Q: A glutamine on a helix, with leucines and a phenylalanine nearby, marks this site on a virus protein from Alphaproteobacteria, possibly one domain of it.

The target is: MAAIALPENLDLKAAVPLKAALLARRGAPIEIEADQVRRFGGLCLQVLLAARKAWDHDGQSFSIKGPSEAFVETTRLFGAEKALLSAEFQGAES

The starting minibinder, 94 residues long, is: SMGYEDAYEAMVKTMKKAKKREAKLPLKPHVRKILQHTLKQIGEDYKEEIEEIKEMYESGEISKKEAEEKLEQLIKDLKQGVKLAFEPIKIINN

The two are predicted to dock like this:
């Protein structure tokens, strides 16, 4: 089981480090802690969506744990809540 | 060498081309919304960085040559950021 704790700011400058952290952990189930996120930008959202697709392709679980209100609101704003947070790997839809 | 006006024009042209490219892609609504927001953030952030470099030069904090070098690098970074915004789009759109 791999784990990543997301920082408070998922802005443009966080995207490359986030992608690198995900790539380093590919090949195992992953838990992504999103409880501290206060700012969540489109580039980091794209990175997480692409990672979700990659883990699904690998047949490995991809879970986002305790997403903050700001995290959830951003996914809803972009219509990405189902793509990132829902379905069989995240449990019941919220 | 790249002055402030040249950098601003290069940014505007880059972002206009990116918006035209986004508009032509056959994207699901939520994927298009994510890409549009990401491109807007890139444009706004790099505009602010261009203005910061101008202010540093006008205050005497950096030389003219240093400002030109920073602007050249900044435009290279902008183009890379746009490339990064488009790279995962087909994967995300699936």
């Amino acid at each position: 089981m791999a784990a990543i704790a997301l920082p408070e700011n998922l802005d443009l400058k966080a995207a490359v480090p986030l992608k690198a952290a995900l790539l380093a952990r590919r090949g195992a189930p992953i838990e992504i802690e999103a409880d501290q996120v206060r700012r969540f930008g489109g580039l980091c959202l794209q990175v997480l969506l692409a990672a979700r697709k990659a883990w699904d392709h690998d047949g490995q679980s991809f879970s986002i744990k305790g997403p903050s209100e700001a995290f959830v609101e951003t996914t809803r704003l972009f219509g990405a809540e189902k793509a990132l947070l829902s379905a069989e790997f995240q449990g019941a839809e919220s | 060498s790249m002055g402030y006006e040249d950098a601003y024009e290069a940014m505007v042209k880059t972002m206009k081309k990116a918006k035209k490219r986004e508009a032509k892609l056959p994207l699901k609504p939520h994927v298009r919304k994510i890409l549009q927001h990401t491109l807007k953030q890139i444009g706004e952030d790099y505009k602010e960085e261009i203005e910061e470099i101008k202010e540093m030069y006008e205050s005497g904090e950096i030389s003219k040559k240093e400002a030109e070098e920073k602007l050249e690098q900044l435009i290279k970074d902008l183009k890379q950021g746009v490339k990064l915004a488009f790279e995962p789009i087909k994967i995300i759109n699936n």

How do they meet?

A: The binder's second and third helices lie around that glutamine, target Q46. All structures and binding effects here are computed predictions rather than measurements. Each step alters the incumbent, the best design so far.

Q: What does Q41N do in the binder's second helix?

A: Predicted affinity decreases sharply. The shorter amide still hydrogen-bonds to the backbone of target G42, but contacts with target L12, L45 and Q46 are lost elsewhere. Keeping that bond with less reach may shift the binder.

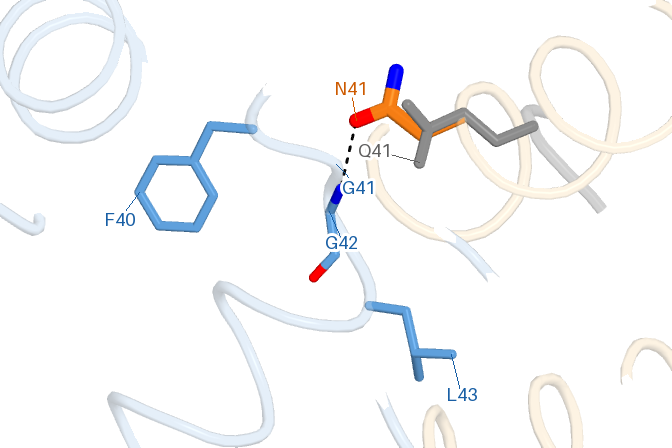
Q41N beside target G41, G42 and L43, with the old side chain gray, the new one orange and target residues blue. Throughout, dashed lines are the polar contacts of just the one model drawn; the text counts only contacts that most of the models share.

Q: And P88N, in the third helix?

A: Predicted affinity increases, and this becomes the incumbent. Proline only grazes target Q46 and A50, whereas asparagine rests against both and target V47. Removing a proline may also let the helix settle better.

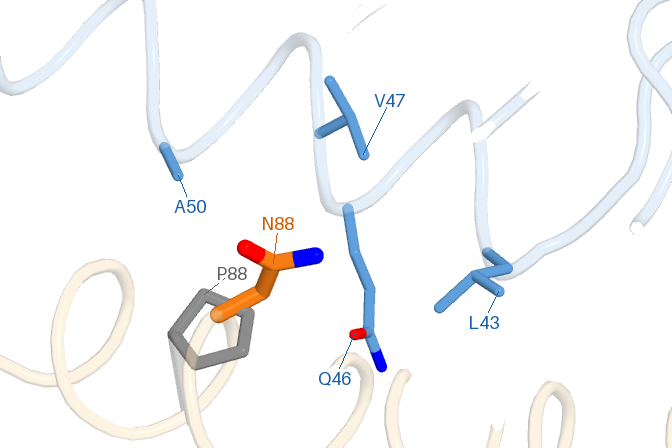
P88N with target L43, Q46, V47 and A50.

Q: What about T38V with I91Y?

A: The pair is predicted to impair binding. Valine lacks threonine's hydroxyl, and the hydrogen bonds to target Q46 and the G42 backbone disappear. In the third helix, tyrosine keeps isoleucine's contact with target A50 but loses K53. Either substitution could be responsible.

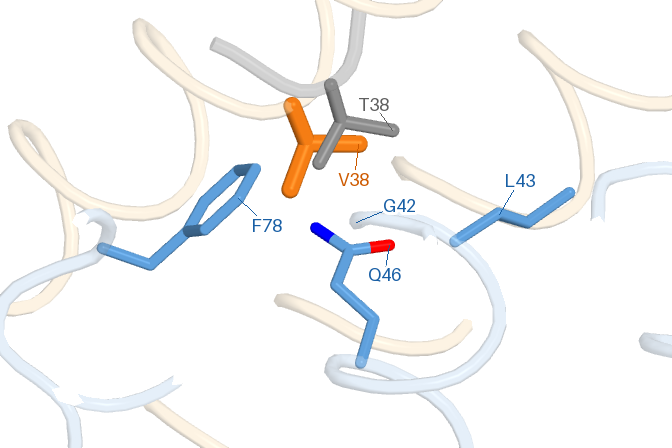
T38V with target G42, L43, Q46 and F78.

Q: How does I92Q fare?

A: The modelled interaction gets much weaker. Binder I92 nestles against target Q46, L49 and A50, while the glutamine variant cannot be placed reliably. This largely nonpolar patch probably needs a hydrophobic partner.

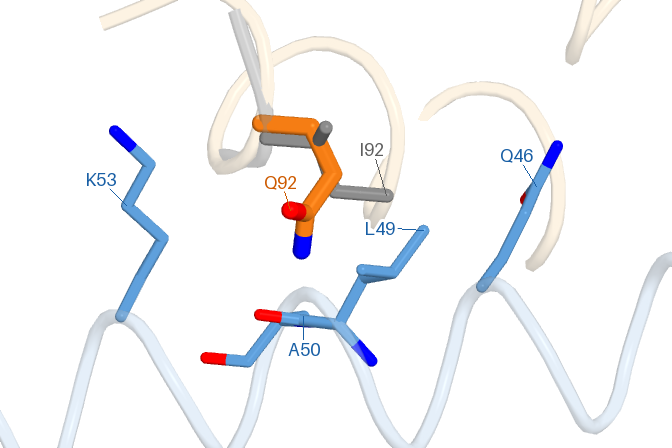
I92Q, superimposed on the earlier design's pose, with target Q46, L49, A50 and K53.

Q: What happens with K33Q?

A: Predicted affinity is essentially unchanged, so the incumbent stays. This second-helix lysine only brushes target L77, and glutamine makes no lasting contact, so little seems to be at stake.

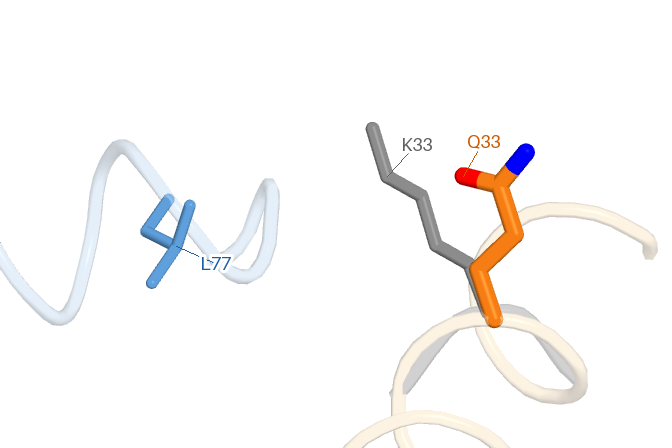
K33Q near target L77.

Q: And A85S, in the third helix?

A: It is predicted to improve binding and is carried forward. Alanine hardly reaches target L43 and Q46, while serine's small hydroxyl hydrogen-bonds to Q46, the likely source of the gain. Binder H37 also picks up a bond to the backbone of target L77.

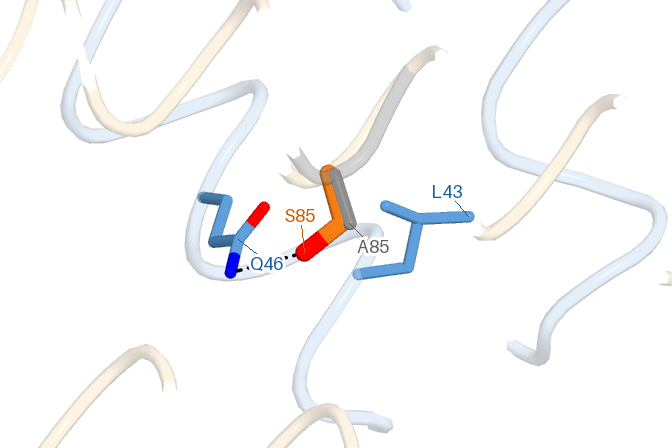
A85S with target L43 and Q46.

Q: What of L39M together with N88L?

A: The modelled interaction stays about as strong, and neither is kept. Binder position 39 makes no consistent target contact with either side chain. Leucine at 88 lies against target Q46 and V47 as asparagine does, suggesting that fit matters more there than the amide.

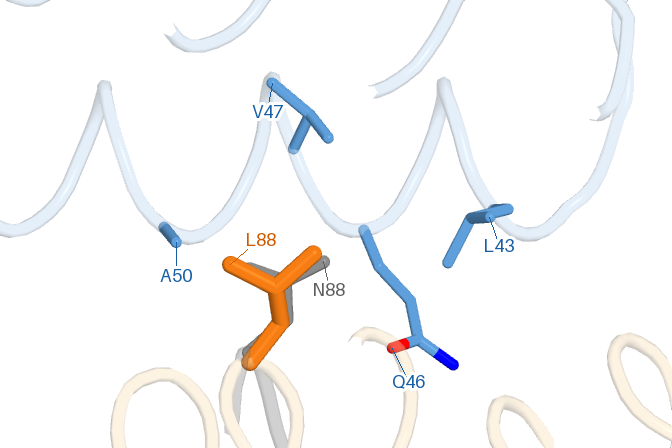
N88L with target L43, Q46, V47 and A50.

Q: How about Q41Y with I92F?

A: Predicted affinity is lower. Tyrosine gives up glutamine's hold on target G41 and G42 and leans on target L77 and F78 instead. Phenylalanine retains isoleucine's partners, target Q46, L49 and A50. The lost backbone bond is a plausible cause, though extra bulk at binder position 92 may contribute.

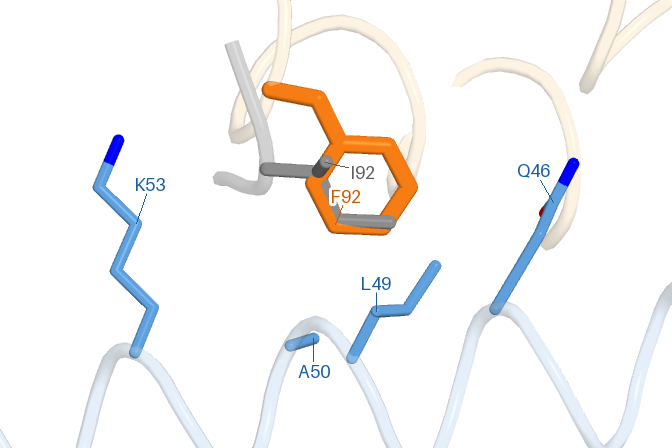
I92F with target Q46, L49, A50 and K53.

Q: What does S85W do?

A: Predicted affinity decreases greatly. Serine's hydrogen bond to target Q46 gives way to a glancing touch, and binder N88 loses target V47. The indole is probably too large for this spot.

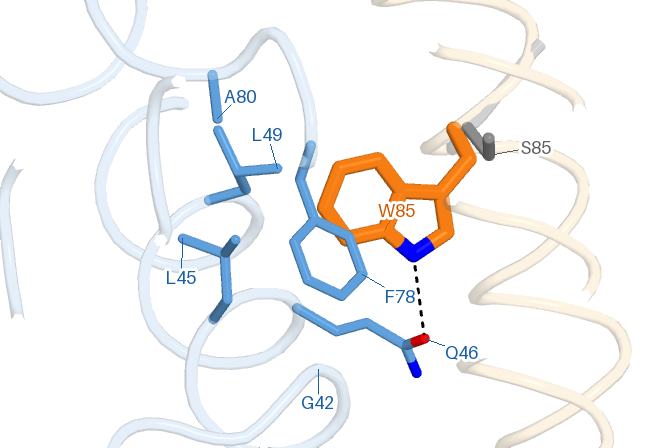
S85W, with the old binder superimposed on the new pose, near target G42, L45, Q46, L49, F78 and A80.

Q: And S85E?

A: It is predicted to impair binding severely. Glutamate still hydrogen-bonds to target Q46 and also presses against it, while binder I89 loses its contact there. The bond alone is evidently insufficient, and a longer, charged side chain may be hard to bury.

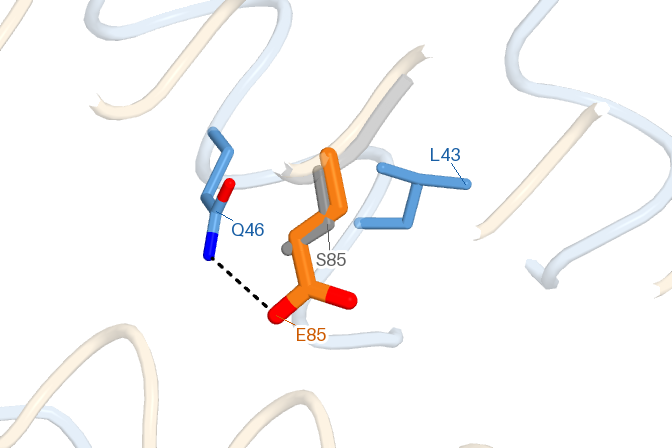
S85E with target L43 and Q46.

Q: What comes of T38A with I91D?

A: The modelled interaction gets weaker. Alanine keeps only target G42, dropping threonine's contact with L43 and its hydrogen bond to Q46. Aspartate scarcely meets target A50 and K53, which isoleucine covers. Both losses look costly, but their shares cannot be separated.

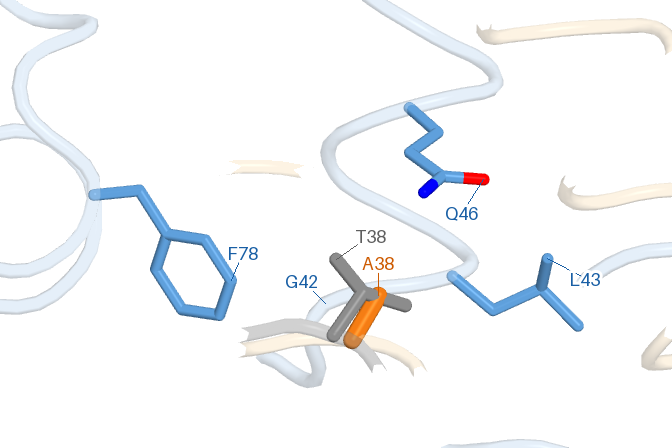
T38A with target G42, L43, Q46 and F78.

Q: And Q41K?

A: Predicted affinity is far lower. Glutamine sits against target G41 and bonds to the G42 backbone, whereas lysine merely skims G42. Exposed backbone at these glycines seems to suit a neutral amide of glutamine's length.

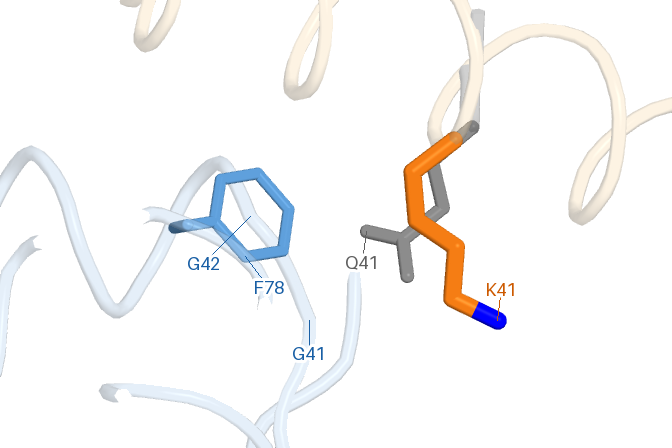
Q41K with target G41, G42 and F78.

Q: How does S85T compare with the incumbent?

A: Predicted affinity decreases. Threonine hydrogen-bonds to target Q46 just as serine does, so the contacts do not explain it. Crowding by the extra methyl would fit the tryptophan and glutamate results.

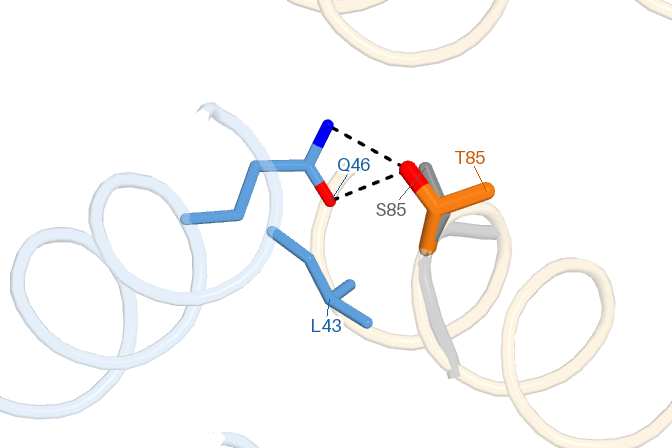
S85T with target L43 and Q46.

Q: What about L35S with H37L, both in the second helix?

A: The modelled interaction gets stronger, and both join the incumbent. Binder position 35 remains in faint contact with target Q46. Leucine at 37 loses histidine's bond to the target L77 backbone but stays against F78, whose ring may prefer a nonpolar neighbor. Elsewhere, binder K33 reaches target F78, and binder E87 forms a salt bridge with target K19. Neither substitution can be credited alone.

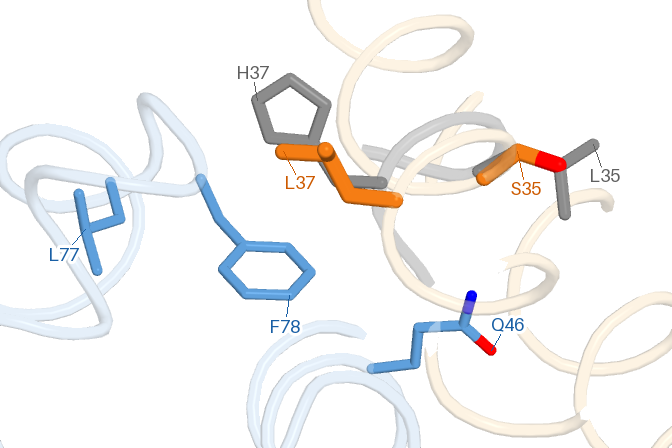
H37L and L35S with target Q46, L77 and F78.

Q: And S35T?

A: Predicted binding holds about level, so serine stays. Both side chains only graze target Q46. Binder I34 gains contact with target A80 while binder T38 loses its bond to Q46, changes that may offset each other.

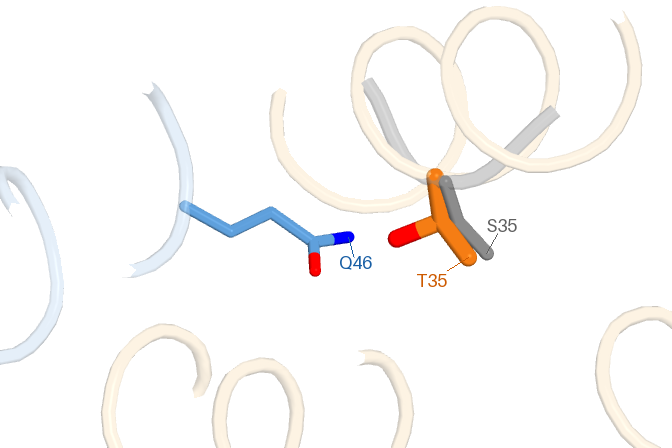
S35T near target Q46.

Q: What does I89F do in the third helix?

A: It is predicted to impair binding. Isoleucine and phenylalanine both make only marginal contact with target Q46, leaving the result unexplained. The ring might fit poorly within the binder itself.

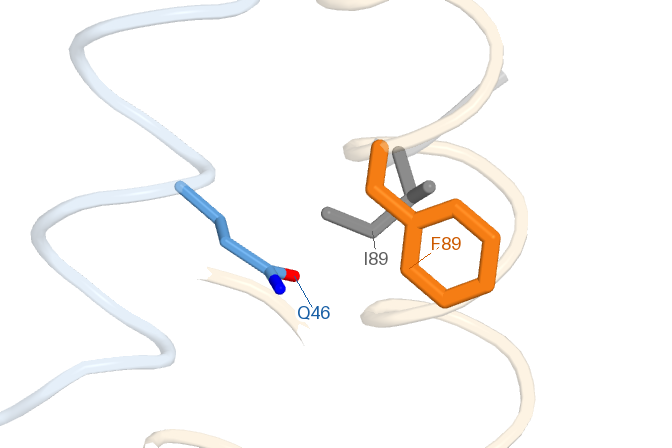
I89F near target Q46.

Q: How about E49R with N88D?

A: Predicted affinity is lower. In the second helix, binder E49 forms a salt bridge with target K13, and arginine puts a like charge there instead. Aspartate at 88 keeps target Q46, V47 and A50 and adds a salt bridge to K19. Repulsion may outweigh that gain, or partly burying aspartate may carry its own cost.

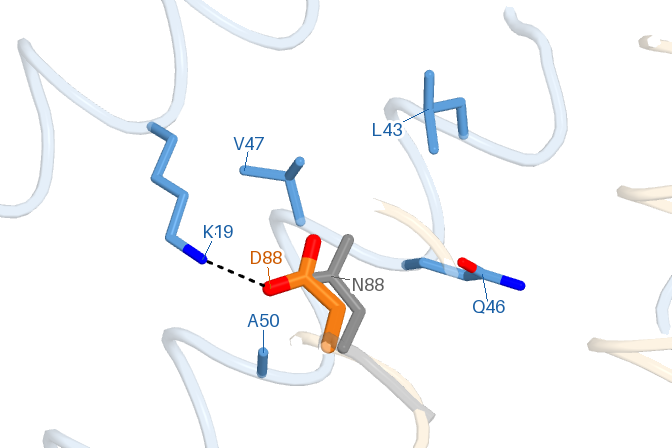
N88D with target K19, L43, Q46, V47 and A50.

Q: And Y46F, in the binder's second helix?

A: Predicted affinity hardly moves, and the incumbent stands. Tyrosine rests on target L12, while phenylalanine has no steady contact, and binder D45 loses L12 too. Those particular contacts appear to add little.

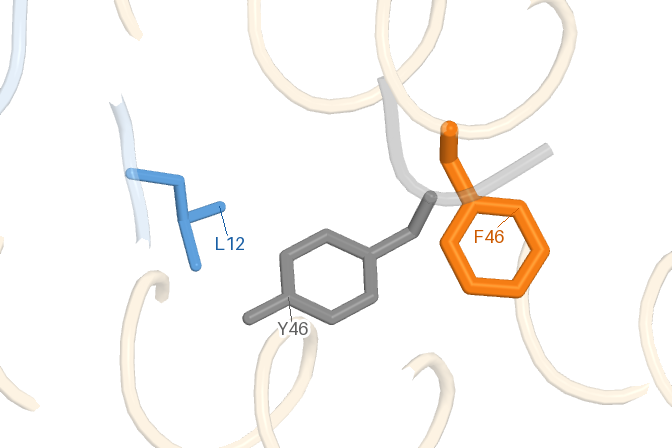
Binder Y46F near target L12.

Q: Which design comes out best overall?

A: The one carrying L35S, H37L, A85S and P88N. Its predicted affinity is far higher than the starting design's, and its interface is modelled with confidence.

Its sequence is: SMGYEDAYEAMVKTMKKAKKREAKLPLKPHVRKISQLTLKQIGEDYKEEIEEIKEMYESGEISKKEAEEKLEQLIKDLKQGVKLSFENIKIINN

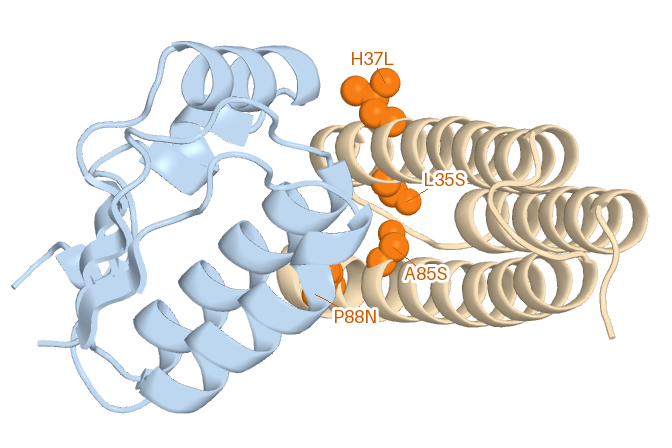
The whole final complex, target pale blue and binder pale orange, with side chains that differ from the start as orange spheres.

Q: What does this target want from a binder?

A: The predictions favor closely fitted polar groups at the center, with nonpolar packing alongside. Binder S85 and T38 hydrogen-bond to target Q46, and binder Q41 reaches the target G42 backbone. Position 88 does better with asparagine than proline and appears to accept leucine. Binder I92 and I91 cover the patch around target L49, A50 and K53, while binder L37 meets target F78. At the edges, binder E49 and E87 complement target K13 and K19.

The evidence is clearest for binder positions 41, 85, 88 and 92, since 37, 38, 49 and 91 change only in pairs and 87 is never varied. The predictions argue against anything larger than serine at 85, asparagine or lysine at 41, a polar residue such as glutamine at 92, and phenylalanine at 89.